The starting design was a 120-residue nanobody (VHH) directed at a metalloregulator of the ArsR/SmtB transcription factor family from Gammaproteobacteria. All structures and outcomes were computed, and none was measured in the laboratory.

Target sequence: MSSADLLNSLSHPTRLHIVQLLHTENGLCVNDVAARLEISQANASRHLCLLNQGGAVVFERQHNKKIYKAKPLVVELINTAEEAAKH

Starting design: EVQLVESGGGVVQPGGSLRLSCAASGFTFSTNSMYWYRQAAGIERELIARISKDGKLFYVDSVKGRFTISRDNSENTMYLQMNSLRAEDTGLYYCAKEKDPRLPGSPLIWGQGTLVTVSS

Predicted structure:
Amino acid sequence: MSSADLLNSLSHPTRLHIVQLLHTENGLCVNDVAARLEISQANASRHLCLLNQGGAVVFERQHNKKIYKAKPLVVELINTAEEAAKH
Amino acid sequence: EVQLVESGGGVVQPGGSLRLSCAASGFTFSTNSMYWYRQAAGIERELIARISKDGKLFYVDSVKGRFTISRDNSENTMYLQMNSLRAEDTGLYYCAKEKDPRLPGSPLIWGQGTLVTVSS
Repeated sequence: MSSADLLNSLSHPTRLHIVQLLHTENGLCVNDVAARLEISQANASRHLCLLNQGGAVVFERQHNKKIYKAKPLVVELINTAEEAAKH
Repeated sequence: EVQLVESGGGVVQPGGSLRLSCAASGFTFSTNSMYWYRQAAGIERELIARISKDGKLFYVDSVKGRFTISRDNSENTMYLQMNSLRAEDTGLYYCAKEKDPRLPGSPLIWGQGTLVTVSS
């Protein structure tokens, strides 16, 4: 995974929101993401897939569902980018 | 002080019905999305339903058609009508809200839970 692939996966407001949510909740399934962002399950699944392909999130299977978690370094990257955008 | 107090839990036979309530105080209820979660023994809490501040509904597949979430902003209360109950619906039922609904990624805050037991 290149850093460009990672940055591309993060260049969407919804995907930034998903990463923050996954961090705060220490992992969520697609249903939680869809409900919290008020988007369809299909849309949430698409965004999670794009984030996973770009290397921003990982998942583990628990009880027949995927629990997605944000990578700690990616959370730090987003926080830094948000601070840079404010100034 | 934010308080979320669930009530209406009890013991019911399969196929029965229960109505849960979540009485809310300490915040502006009408501007908050509200959630129902449940927790069966030995597993993590799972989302069941959400009702947005604007009344938009979300249900997980396992409860669609059986459960109905609603809210009464004048009474600061959210409801969960549970019909056609199954043994798998047994667990602690929690209401929740985002701590700060204006912040992206806000954590949830929780009530104490009300126990629902579905057994023959």

Residues are numbered sequentially along each chain, not by an antibody scheme. The nanobody sat mainly against two helical stretches of the target. Its CDR3 lay along target His17, Thr24 and Glu25, held largely by backbone hydrogen bonds. Its CDR2 residues Arg50 and Phe58, with framework residues Tyr37, Leu47 and Val60, covered target Asn31, Asp32, Ala34, Ala35 and Glu38. Between these patches, target Arg36 formed a salt bridge with binder Glu98, hydrogen-bonded to the backbone of binder Ser106 and rested against binder Tyr35 and Leu108.

## Trial 1: P107R

The CDR3 mutation P107R was favored by the calculation and became the running best. Proline had rested against target Thr24. Arginine kept that contact and added a hydrogen bond to the Thr24 backbone, which may explain the gain. Elsewhere, binder Glu98 gained packing against target Arg36, while binder Gly105 lost its backbone hydrogen bond to target His17.

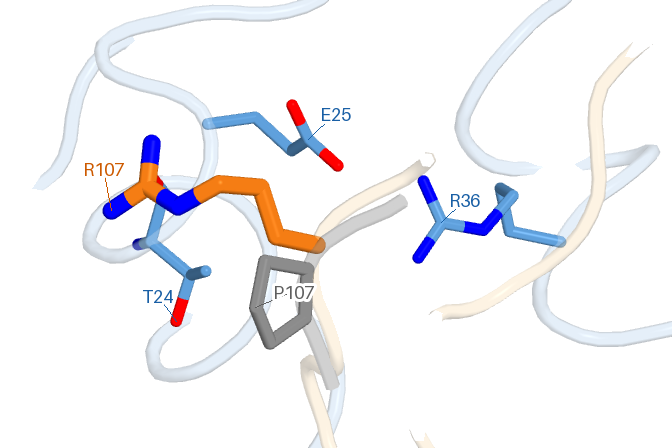
P107R near target Thr24, Glu25 and Arg36, with the old side chain in gray, the new one in orange and target residues in blue. The close-ups each come from a single predicted structure, whose polar contacts are dashed; the text goes by what most predictions agree on, which may be fewer bonds.

## Trial 2: R50H

R50H, in CDR2, was strongly disfavored by the calculation. Histidine still touched target Ala35 and Glu38 but lacked arginine's hydrogen bond to the Ala35 backbone, probably because it was too short. Binder Leu47 and Val60 also lost contact with target Asn31, as did binder Phe58 with target Ala34.

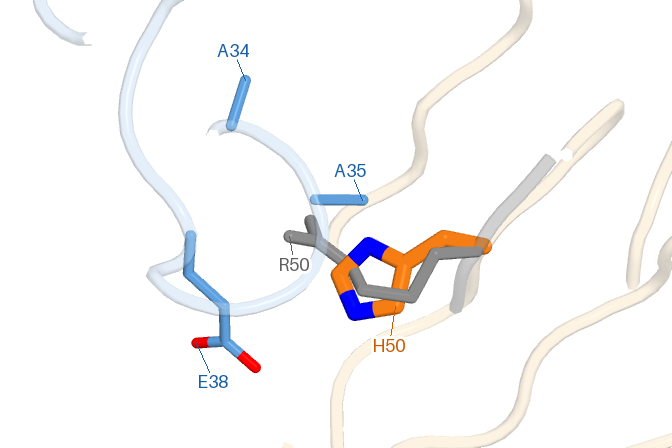
R50H with target Ala34, Ala35 and Glu38.

## Trial 3: F58L

The calculation was about indifferent to F58L in CDR2, so phenylalanine stayed. Its ring had covered target Asn31, Ala34 and Ala35, whereas leucine reached only the alanines. Hydrophobic cover of these small helix residues appeared to be enough, without an aromatic ring.

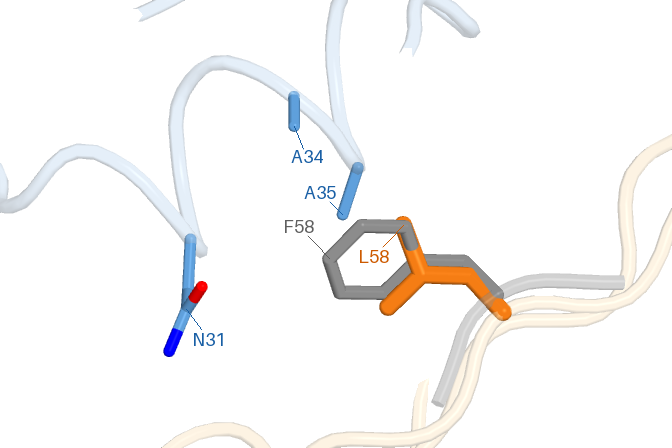
F58L beside target Asn31, Ala34 and Ala35.

## Trial 4: P101G

P101G, in CDR3, was favored and joined P107R in the running best. Neither proline nor glycine made a consistent contact with the target, and binder Arg50 lost its contact with target Glu38, so the contacts did not explain the gain. Glycine's freer backbone may have helped the loop settle.

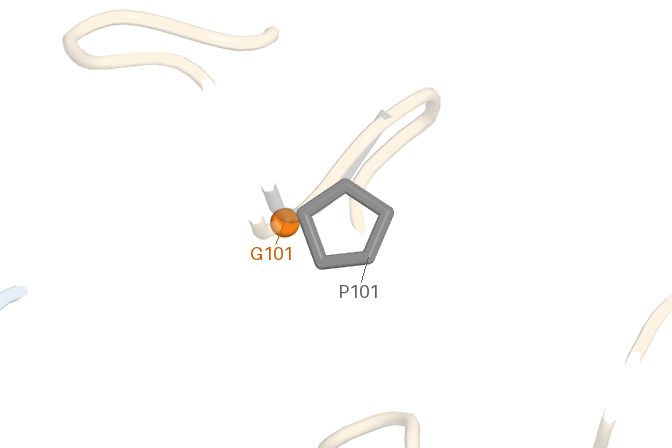
P101G, with no target residue close enough to be drawn.

## Trial 5: L108D

The calculation strongly disfavored L108D in CDR3. Leucine had lain against target Arg36 while its backbone hydrogen-bonded to target Glu25. The variant could not be placed reliably on the target. Although aspartate can pair with arginine, here it removed a nonpolar surface and may have brought a negative charge too near Glu25.

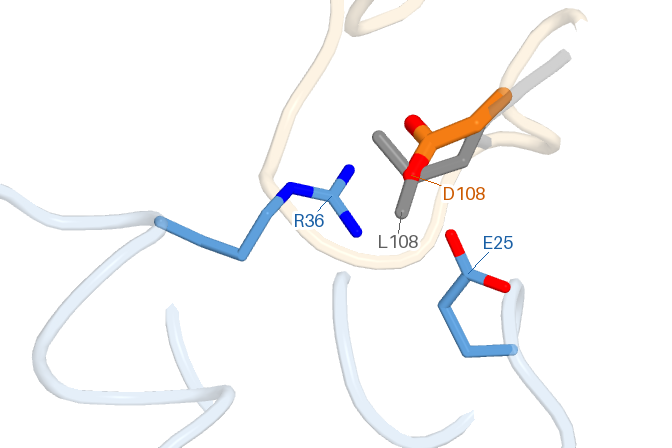
L108D overlaid on the earlier design's position, with target Glu25 and Arg36.

## Trial 6: S52Y

S52Y, in CDR2, was disfavored by a wide margin. Serine had only grazed target Glu38, and with tyrosine no dependable arrangement of the complex emerged. A bulky ring may not have fitted in the space that serine occupied.

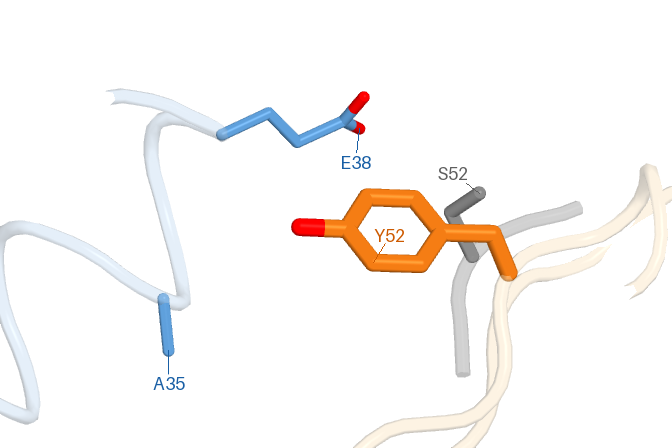
S52Y near target Ala35 and Glu38.

## Trial 7: R107P

R107P, which restored the original CDR3 proline, was disfavored by the calculation, and arginine was retained. Contact with target Thr24 survived, but the hydrogen bond to its backbone disappeared. This mirrored the first trial and suggested that the bond remained useful with glycine at binder position 101.

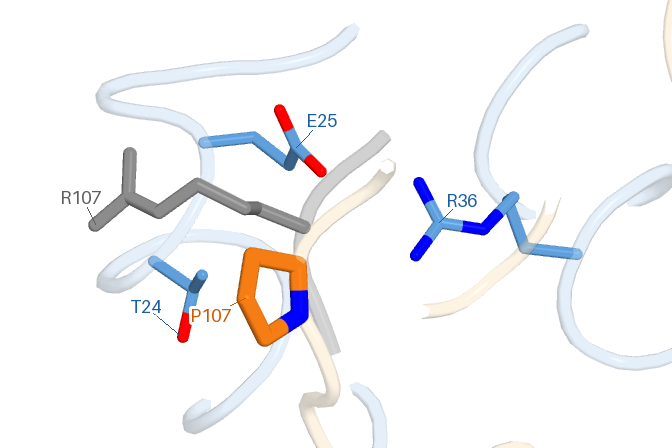
R107P with target Thr24, Glu25 and Arg36.

## Trial 8: E98R

The CDR3 charge reversal E98R was strongly disfavored. Glutamate had lain against target Arg36 and formed a salt bridge with it, whereas the variant had no well-defined placement. The likely cause was the exchange of an attractive charge pair for two neighboring positive charges.

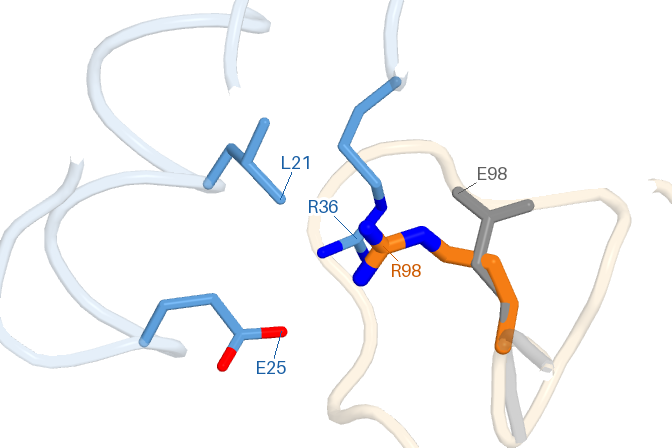
E98R overlaid on the earlier design's position, with target Leu21, Glu25 and Arg36.

## Trial 9: L108G

L108G was heavily disfavored by the calculation, and the complex could not be modelled with confidence. Glycine could in principle have kept leucine's backbone hydrogen bond to target Glu25, but it had no side chain to set against target Arg36. Added charge was therefore probably not the whole problem with L108D.

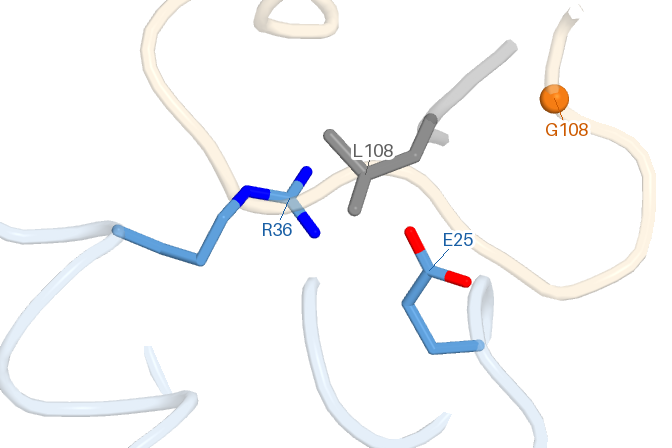
L108G overlaid on the earlier design's position, with target Glu25 and Arg36.

## Trial 10: S106L

The calculation strongly disfavored S106L in CDR3. Serine had hydrogen-bonded to target Arg36 through its backbone, and the leucine variant found no reliable fit. Because leucine offers the same backbone groups, its larger, nonpolar side chain may have crowded the site or reshaped the loop.

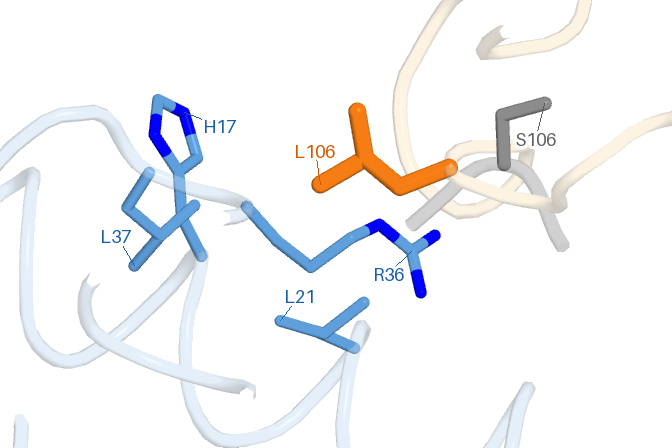
S106L among target His17, Leu21, Arg36 and Leu37.

## Trial 11: S33N

S33N, in CDR1, was favored by the calculation and carried forward. Serine had scarcely reached target Glu38, but the longer asparagine formed a hydrogen bond to it, a plausible source of the gain since an amide donor suits a carboxylate. Binder Arg50 also regained contact with target Glu38, although a salt bridge that the running best had made between binder Glu46 and target Lys65 was lost.

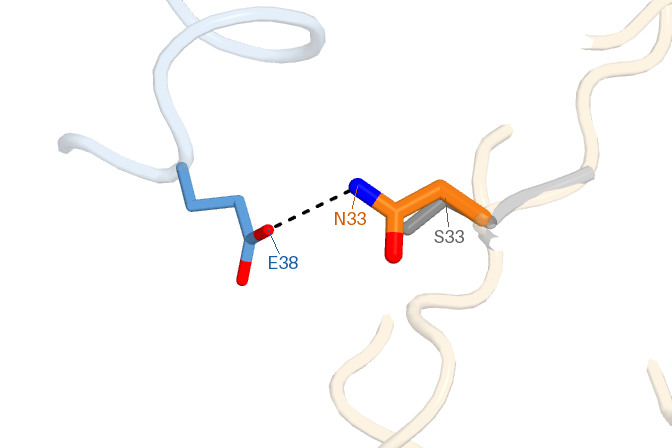
S33N beside target Glu38.

## Trial 12: F58V

F58V was strongly disfavored. Phenylalanine had spanned target Asn31, Ala34 and Ala35, but valine held no lasting contact. Since leucine had been tolerated, valine was probably too short to reach the helix. Binder Arg50 also lost target Glu38. New packing of binder Tyr37 on target Asp32 and the return of binder Glu46's salt bridge to target Lys65 did not compensate.

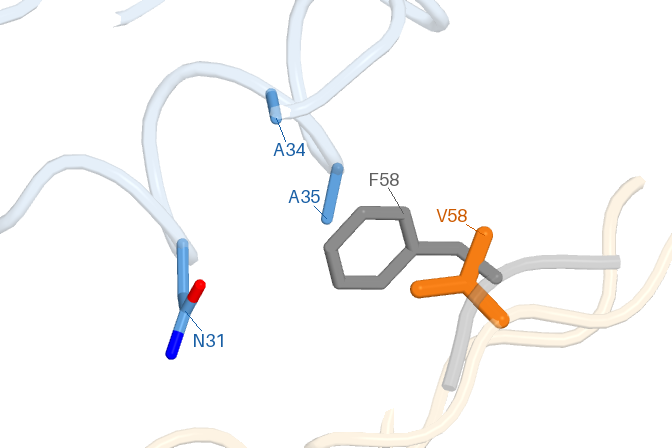
F58V with target Asn31, Ala34 and Ala35.

## Trial 13: Y35A

The CDR1 mutation Y35A was disfavored by a large margin. Tyrosine had packed against target Ala35 and Arg36, and alanine kept neither contact. Hydrogen bonds from binder Asn33, Ser106 and Leu108 to target Glu38, Arg36 and Glu25, respectively, were also lost, although binder Glu46 and Arg50 gained salt bridges to target Lys65 and Glu38. Such widespread change suggested that the ring helped seat the whole interface.

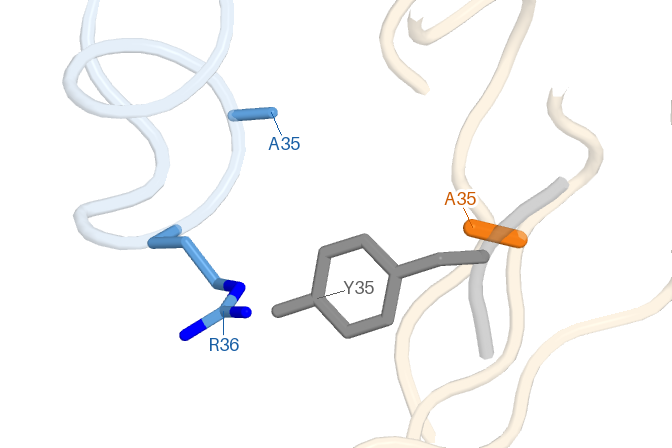
Y35A near target Ala35 and Arg36.

## Trial 14: K53R

K53R, in CDR2, made no appreciable difference, and the running best kept lysine. Both side chains only brushed target Glu38. Exchanging one long, positive residue for another at the rim of the interface apparently altered little.

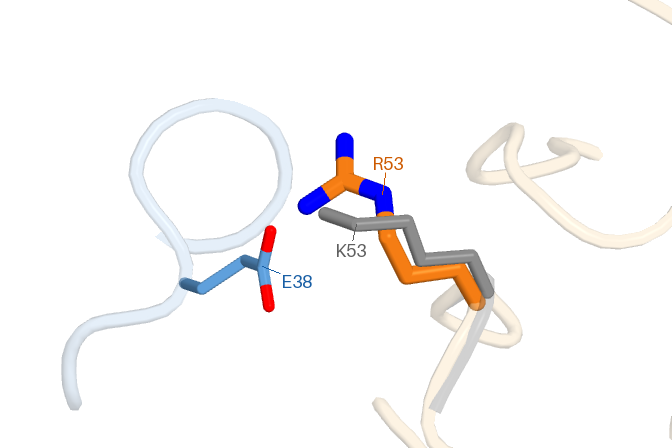
K53R with target Glu38.

## Trial 15: G105T

The calculation favored G105T in CDR3, and it entered the running best. Threonine preserved glycine's backbone hydrogen bond to target Thr24 and added packing against target His17, Gln20 and Leu21, apparently filling unused space along that helix. Binder Pro104 gained a backbone hydrogen bond to target Arg36, and binder Glu46 recovered its salt bridge with target Lys65, while binder Arg50 lost contact with target Glu38.

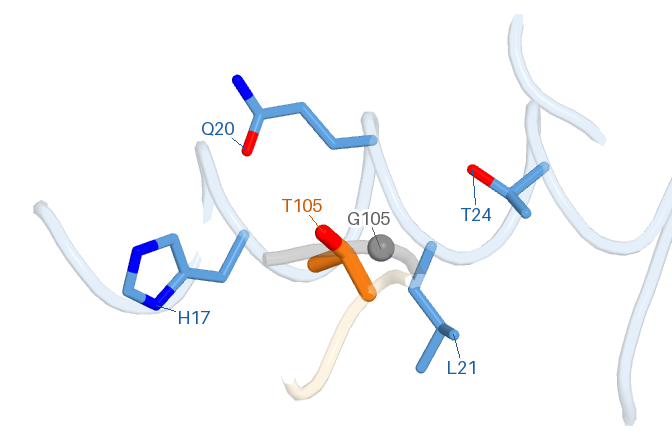
G105T among target His17, Gln20, Leu21 and Thr24.

## Trial 16: L108A

L108A was strongly disfavored by the calculation. Alanine maintained neither leucine's packing against target Arg36 nor its backbone hydrogen bond to target Glu25. Together with the aspartate and glycine results, this suggested that a sizeable nonpolar side chain held the backbone where it could bond.

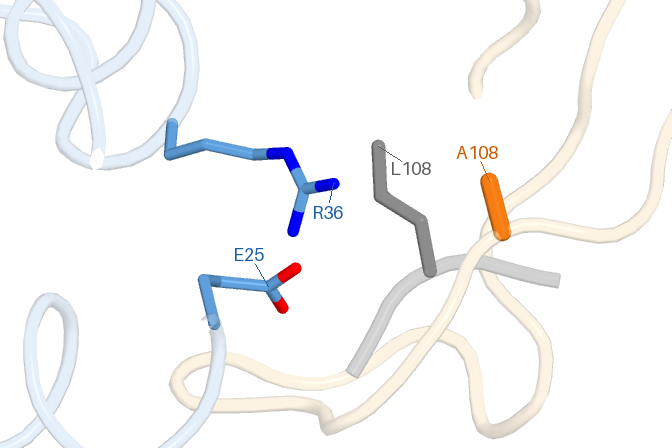
L108A beside target Glu25 and Arg36.

## Trial 17: F58W

F58W was disfavored, leaving the running best unchanged. Tryptophan retained phenylalanine's contacts with target Asn31 and Ala35 but not Ala34. Binder Tyr35 and Leu47 lost contact with target Ala35 and Asn31, respectively, and binder Glu46 lost its salt bridge to target Lys65. The larger ring may have nudged this face of the nanobody away from the helix.

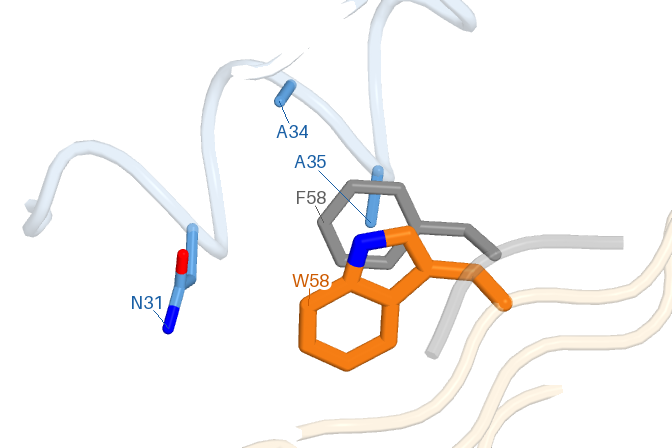
F58W near target Asn31, Ala34 and Ala35.

## Trial 18: R50I

The calculation heavily disfavored R50I. Arginine had touched target Ala35 and hydrogen-bonded to its backbone, whereas the isoleucine variant could not be positioned with any certainty. Isoleucine's side chain cannot donate a hydrogen bond, and with the histidine result this pointed to a need for both length and a donor.

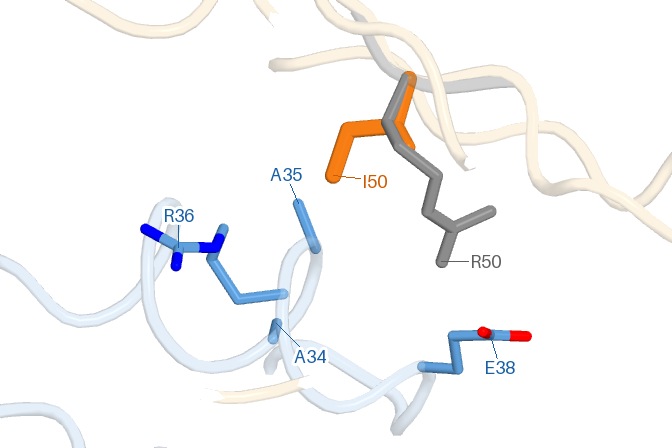
R50I overlaid on the earlier design's position, with target Ala34, Ala35, Arg36 and Glu38.

## Trial 19: L108F

L108F was disfavored by the calculation, though less severely than the other mutations at this position, and leucine stayed. Phenylalanine kept both the backbone hydrogen bond to target Glu25 and the packing against target Arg36, so the contacts did not explain the decline. Its flat ring may have supplied the bulk in a less suitable shape.

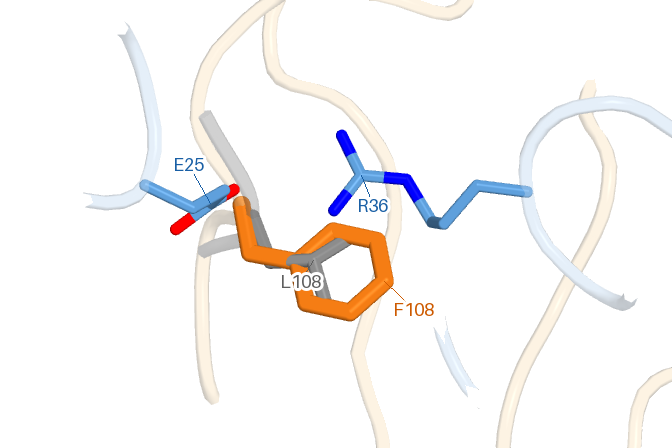
L108F with target Glu25 and Arg36.

## The resulting design

The best design overall carried S33N/P101G/G105T/P107R. It was strongly favored over the starting design, and its interface was predicted with confidence.

Final design: EVQLVESGGGVVQPGGSLRLSCAASGFTFSTNNMYWYRQAAGIERELIARISKDGKLFYVDSVKGRFTISRDNSENTMYLQMNSLRAEDTGLYYCAKEKDGRLPTSRLIWGQGTLVTVSS

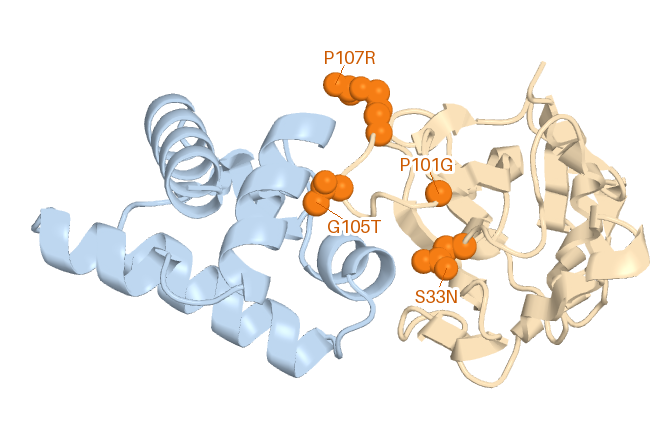
The whole final complex, with the target in pale blue, the binder in pale orange and the side chains that differ from the start as orange spheres.

The predictions favored a binder that surrounded target Arg36 with a negative charge at position 98, a tyrosine ring at 35 and a large nonpolar side chain at 108, preferably leucine. Beside target Ala34 and Ala35, they favored a long hydrogen-bond donor at binder position 50 and phenylalanine or leucine at 58. Gains came around this core, from binder Asn33 reaching target Glu38, binder Thr105 meeting the helix around target Gln20, binder Arg107 bonding to the backbone of target Thr24, and binder Gly101, which made no consistent contact itself.

The binder changes to avoid, by the same predictions, were a positive charge at 98, shorter side chains at 35 or 50, small or acidic residues at 108, valine at 58, and bulky replacements for the serines at 52 and 106. Oversized rings, tryptophan at 58 or phenylalanine at 108, carried a lesser but still clear predicted cost.